# Mutations in a minibinder against Bowman-Birk inhibitor A-II

The target was the Bowman-Birk type proteinase inhibitor A-II from Arachis.

Target sequence: EASSSSDDNVCCNGCLCDRRAPPYFECVCVDTFDHCPASCNSCVCTRSNPPQCRCTDKTQGRCPVTECRS

Starting binder sequence: GPLGEEILIFDISEPEKVDEDKLKKFVDRVVKKLGKDVYAVAKKFKPEPGSSNSPAIALIEIRIEAKDAEKVADKIRDALIKFAEKNGLKYEVQ

Modelled complex:
Amino acid sequence: EASSSSDDNVCCNGCLCDRRAPPYFECVCVDTFDHCPASCNSCVCTRSNPPQCRCTDKTQGRCPVTECRS
Amino acid sequence: GPLGEEILIFDISEPEKVDEDKLKKFVDRVVKKLGKDVYAVAKKFKPEPGSSNSPAIALIEIRIEAKDAEKVADKIRDALIKFAEKNGLKYEVQ
Repeated sequence: EASSSSDDNVCCNGCLCDRRAPPYFECVCVDTFDHCPASCNSCVCTRSNPPQCRCTDKTQGRCPVTECRS
Repeated sequence: GPLGEEILIFDISEPEKVDEDKLKKFVDRVVKKLGKDVYAVAKKFKPEPGSSNSPAIALIEIRIEAKDAEKVADKIRDALIKFAEKNGLKYEVQ
């Protein structure tokens, strides 16, 4: 159980990372939604209908490894 | 400031086929051809070794700053689609 990151903005099934920018290790969550999550500061959506949106906020270090429950 | 911001996202199905240095050089060349006051930074994100939940893709993120960022983003998007097709990459544009 992931207890430390269970608040409003920590839920990520797919995590991709960039380790080529020391000292900053950055990751991004590639989970998609039909809207921008309310906790997301930077968001990109496809032009499809319905749109597929992703949060482009970066984490310092690996994304939380907690399955998103519906 | 006077420059707008846009972000382009590409998913590449075969991460090992994406040459990040070649991609960055291509983006720089496109940006240079688009003129003065156009800036873009390309980054590649890939799965962590041993991660079982992450999809087997590479995410390419391009952050753009320009006066007409939406139009510039459309031009860079079209150029990258041509680049991907010429290099035989399977891609999806966000």

All structures and effects on binding were computed rather than measured, with each outcome reflecting how a structure prediction model judged the interface.

## 1. F45Q

With the starting design as parent, the binder mutation F45Q was predicted to weaken binding. F45, on the second strand, had rested against target L16, C17, D18, E26, V28 and K58. With glutamine there, the model could not place the binder reliably, suggesting that a flexible, polar side chain was a poor substitute for the ring.

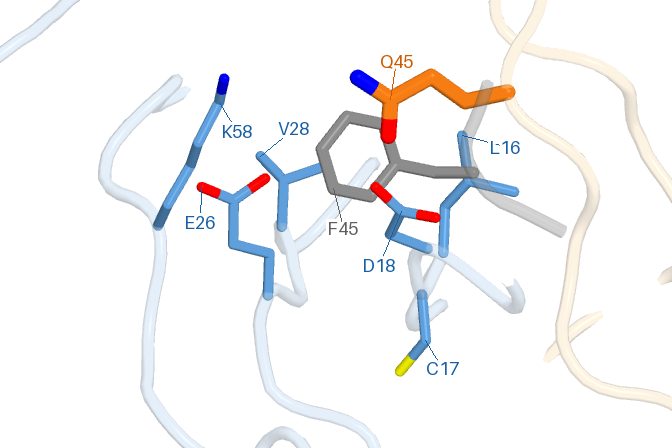
F45Q, with the old side chain in gray, the new one in orange, and target L16, C17, D18, E26, V28 and K58 in blue. Throughout, dashed lines are the polar contacts of just the one model drawn; the description keeps to bonds found in a majority of the models.

## 2. F45M

The F45M variant was also less likely to bind, by the model. Methionine kept the position hydrophobic but gave no dependable complex, so hydrophobicity alone appeared insufficient for the patch around target L16 and V28.

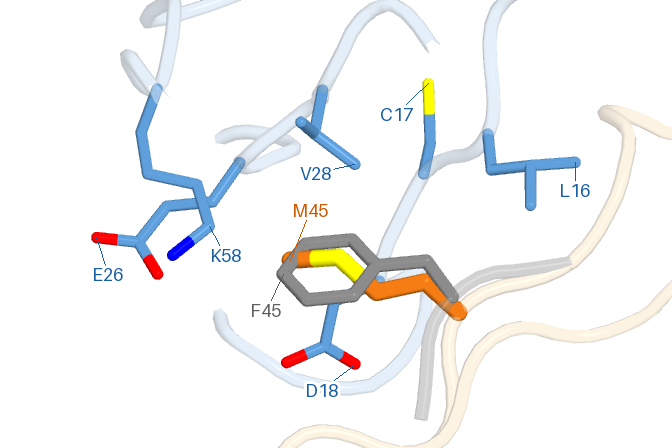
F45M beside target L16, C17, D18, E26, V28 and K58.

## 3. E70D

E70D left predicted binding about the same and was not kept. E70, in the binder's second helix, had no consistent target partner, and the shorter aspartate only grazed target R47.

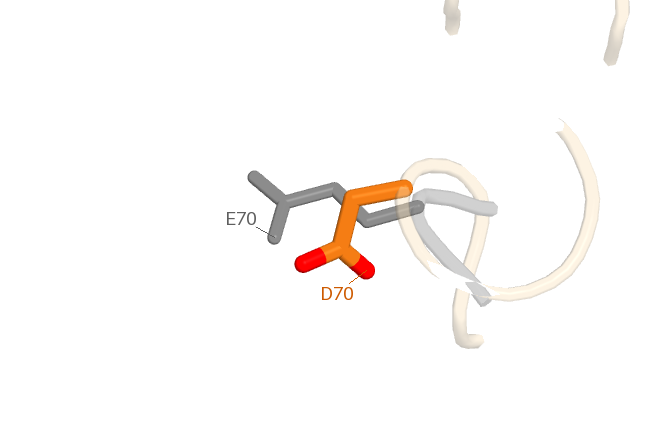
E70D, with no target residue near enough to be drawn.

## 4. F45L

The F45L variant was predicted to bind more weakly than the parent. Its position on the target was uncertain, possibly because branched leucine could not reproduce the broad, flat face that phenylalanine had presented to target L16 and its neighbors.

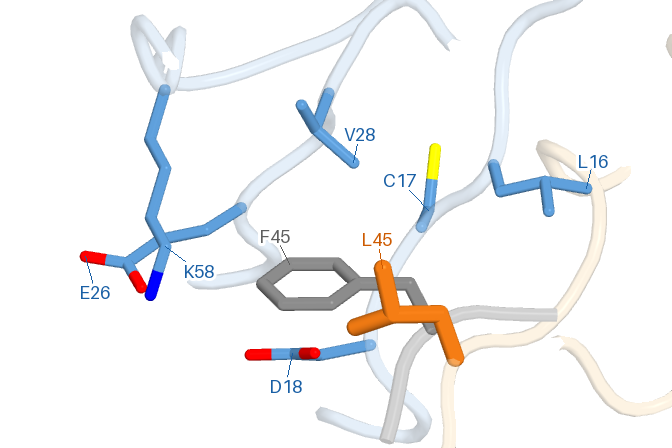
F45L with target L16, C17, D18, E26, V28 and K58.

## 5. S54N

S54N made binding less likely, by the model. In the parent, this binder loop serine formed a hydrogen bond to the backbone of target C15, whereas the variant had no well-defined binding mode. Asparagine can also form hydrogen bonds, but its size and geometry may have suited the site less well.

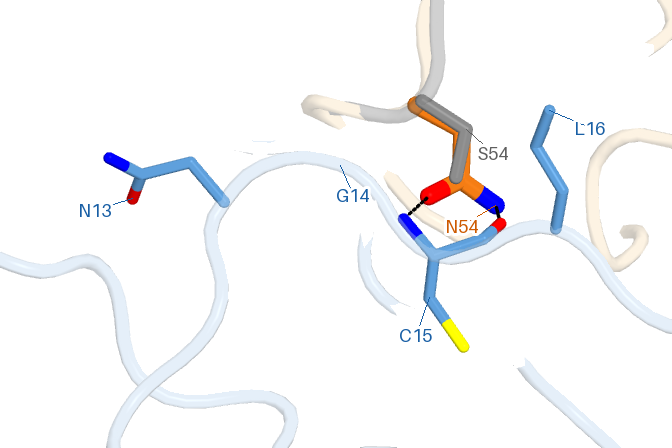
S54N near target N13, G14, C15 and L16.

## 6. K43R

The K43R variant was predicted to bind more tightly and became the parent. On the binder's second strand, lysine had formed a salt bridge with target E26, while arginine bridged both D18 and E26, probably helped by its broad guanidinium group. Nearby, binder F45 exchanged contact with target E26 for C27, and binder P55 gained contact with target L16.

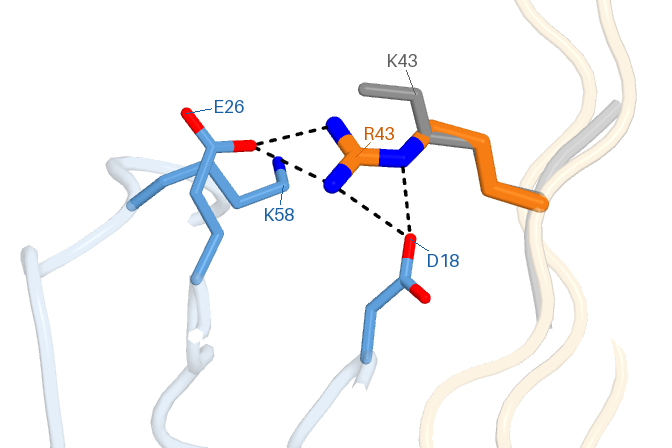
K43R with target D18, E26 and K58.

## 7. F45M on the K43R parent

In the new parent, F45M was predicted to weaken binding greatly. The ring had covered target L16, C17, D18, C27, V28 and K58, and without it the model found no convincing arrangement. The added salt bridge from binder R43 evidently could not compensate.

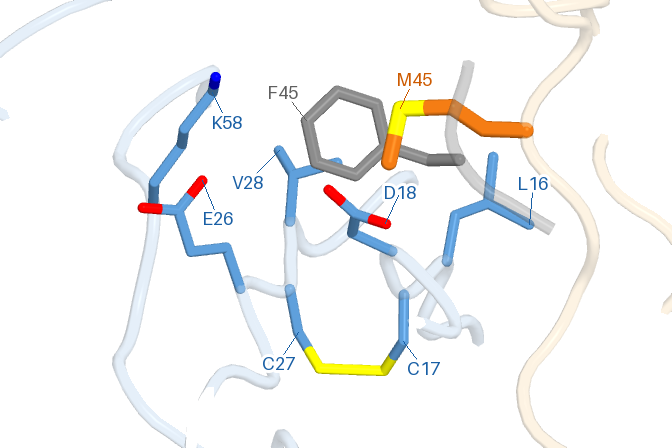
F45M amid target L16, C17, D18, E26, C27, V28 and K58.

## 8. F45Y

By the model, the F45Y variant was less likely to bind than the parent. Tyrosine occupied nearly the same patch, touching target E26 instead of C27. However, binder D21 lost its salt bridge to target R20, binder R43 came close to that same positive residue, and binder P55 left target L16. An aromatic ring thus seemed to preserve the docking, although the added hydroxyl may have disturbed the fit.

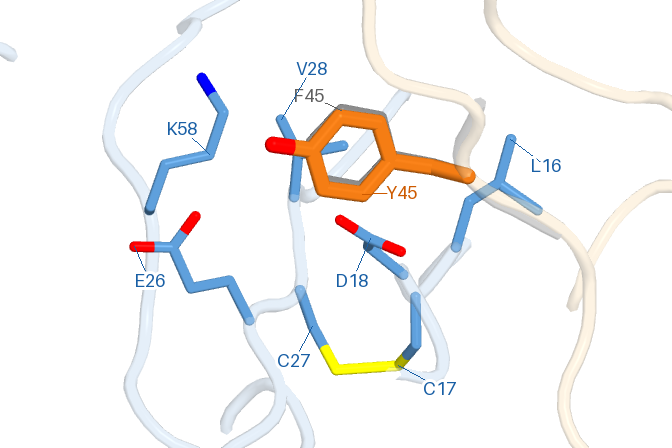
F45Y alongside target L16, C17, D18, E26, C27, V28 and K58.

## 9. I57V

Predicted binding was essentially unchanged by I57V, and the parent was retained. Shortening this binder loop residue left only marginal contact with target L16, while binder N53 gained a backbone hydrogen bond to target C15. The two effects may have offset each other.

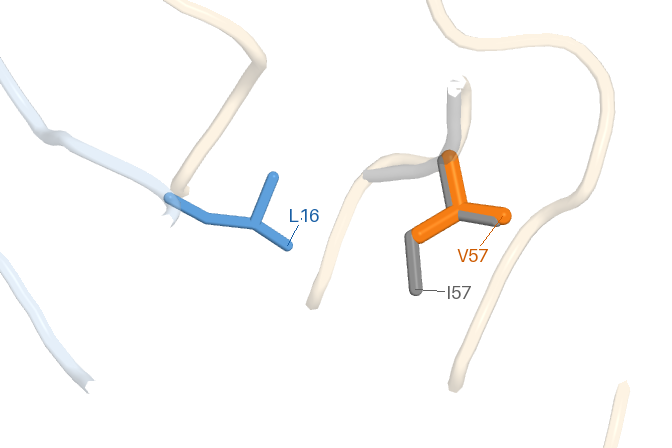
I57V next to target L16.

## 10. F45V

The F45V variant was predicted to bind far more weakly. No reliable complex emerged, and valine was presumably too short to span the target surface from L16 to K58 that the ring had covered.

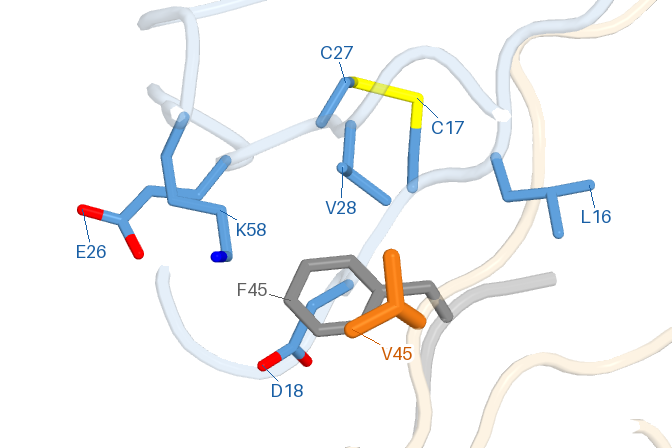
F45V overlaid on the parent's pose, with target L16, C17, D18, E26, C27, V28 and K58.

## 11. I7K

The I7K variant was about as likely to bind as the parent, by the model, and was not carried forward. This first-strand binder position traded packing against target V44 for hydrogen bonds to S42 and T56, with its new charge close to target K58. Among other shifts, binder I9 and L59 gained contact with target T56 and R54, respectively, and binder D21 lost its salt bridge to target R20. Gains and losses appeared to balance.

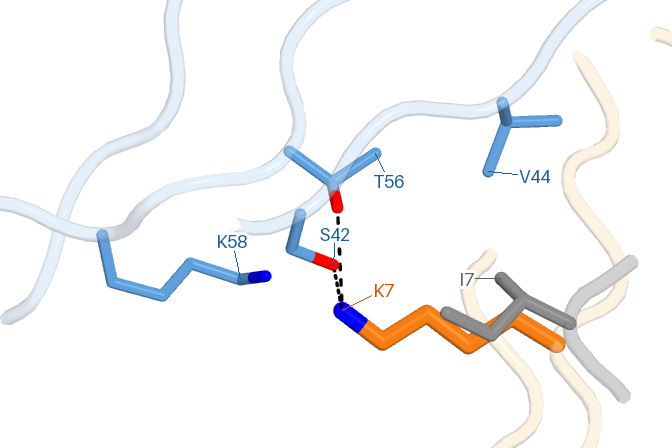
I7K with target S42, V44, T56 and K58.

## 12. E20Q

E20Q made no clear difference to predicted binding, so the parent stood. In the binder's first helix, E20 had paired with target R20 but also lay near the negatively charged target D18. Glutamine only brushed R20, so removing the charge probably eliminated an attraction and a repulsion together.

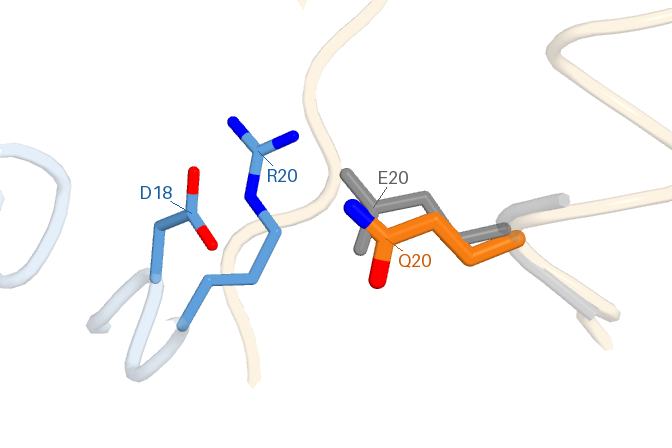
E20Q near target D18 and R20.

## 13. P49Y

P49Y made the binder far less likely to bind, by the model. This loop proline had no persistent target contact and the variant could not be placed with confidence, so the contacts did not explain the loss. Proline may have held the loop in shape, or tyrosine may have been too bulky.

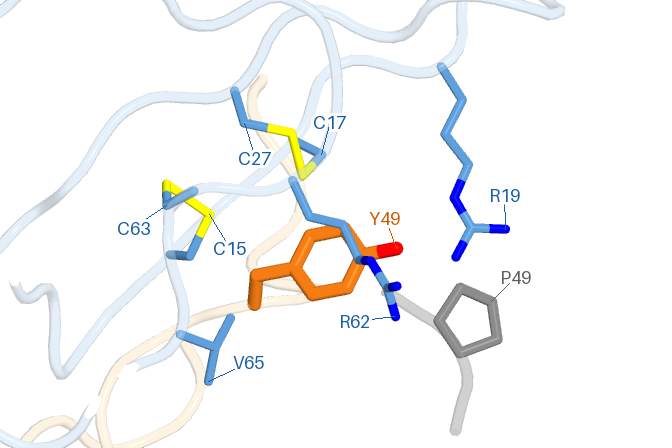
P49Y overlaid on the parent's pose, with target residues including C15, C17, R19 and R62.

## 14. I9L

Tighter binding was predicted for the I9L variant, which became the parent with K43R retained. On the binder's first strand, isoleucine had contacted only target V44, whereas leucine also reached R54 and T56. Moving the branch point outward probably fitted this surface better at the same side-chain size. Elsewhere, binder F45 lost contact with target C27.

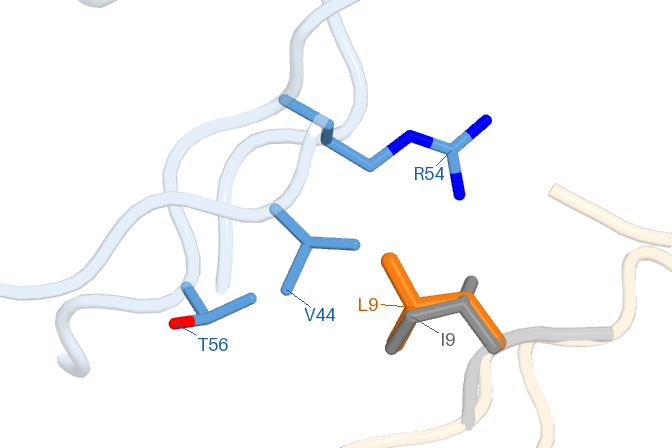
I9L beside target V44, R54 and T56.

## 15. K46Y

With K46Y added, the binder was predicted to bind more tightly, and the mutation was kept. This second-strand position retained its backbone hydrogen bond to target C17, and tyrosine additionally lay against target R19. Binder E16 gained a salt bridge to R19, although binder E20 and D21 lost theirs to target R20. A neutral aromatic ring plausibly suited the neighboring arginine better than a positive lysine had.

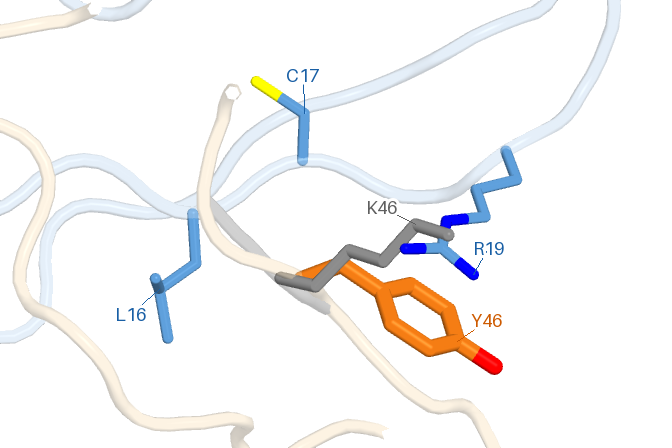
K46Y with target L16, C17 and R19.

## 16. L80M

L80M had no appreciable effect on predicted binding and was not adopted. Neither leucine nor methionine at this position in the binder's second helix made lasting contact with the target.

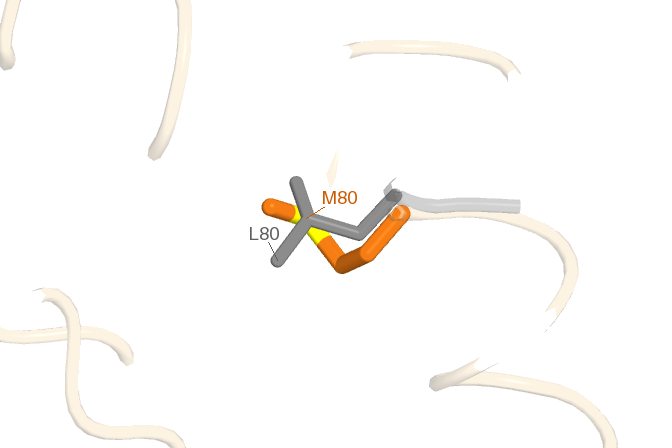
L80M, with no target residue close enough to show.

## Final design

The best design combined K43R, I9L and K46Y and was predicted to bind far more tightly than the starting design, with a confidently modelled interface.

Final binder sequence: GPLGEEILLFDISEPEKVDEDKLKKFVDRVVKKLGKDVYAVARKFYPEPGSSNSPAIALIEIRIEAKDAEKVADKIRDALIKFAEKNGLKYEVQ

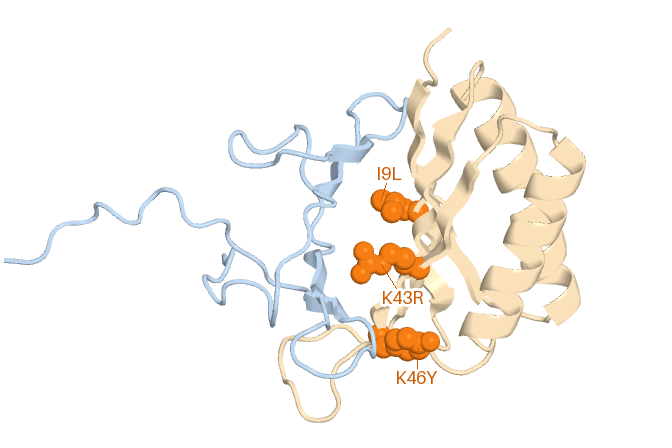
The final complex, with the target in pale blue, the binder in pale orange, and the side chains changed by I9L, K43R and K46Y as orange spheres.

## What the predictions favored

The predictions favored an interface centered on the binder's second strand. Position 45 called for phenylalanine over target L16, C17, D18, V28 and K58. Arginine was preferred at 43, pairing with target D18 and E26, and tyrosine at 46, lying against target R19 while its backbone bonded to C17. On either side, the model favored leucine at binder position 9 against target V44, R54 and T56, and a small serine at 54 to bond with the backbone of target C15.

The changes to avoid were replacing binder F45, even with tyrosine or another hydrophobic residue, enlarging S54 to asparagine, and exchanging P49 for tyrosine. The mutations tried at binder positions 7, 20, 57, 70 and 80 were tolerated but offered no predicted gain.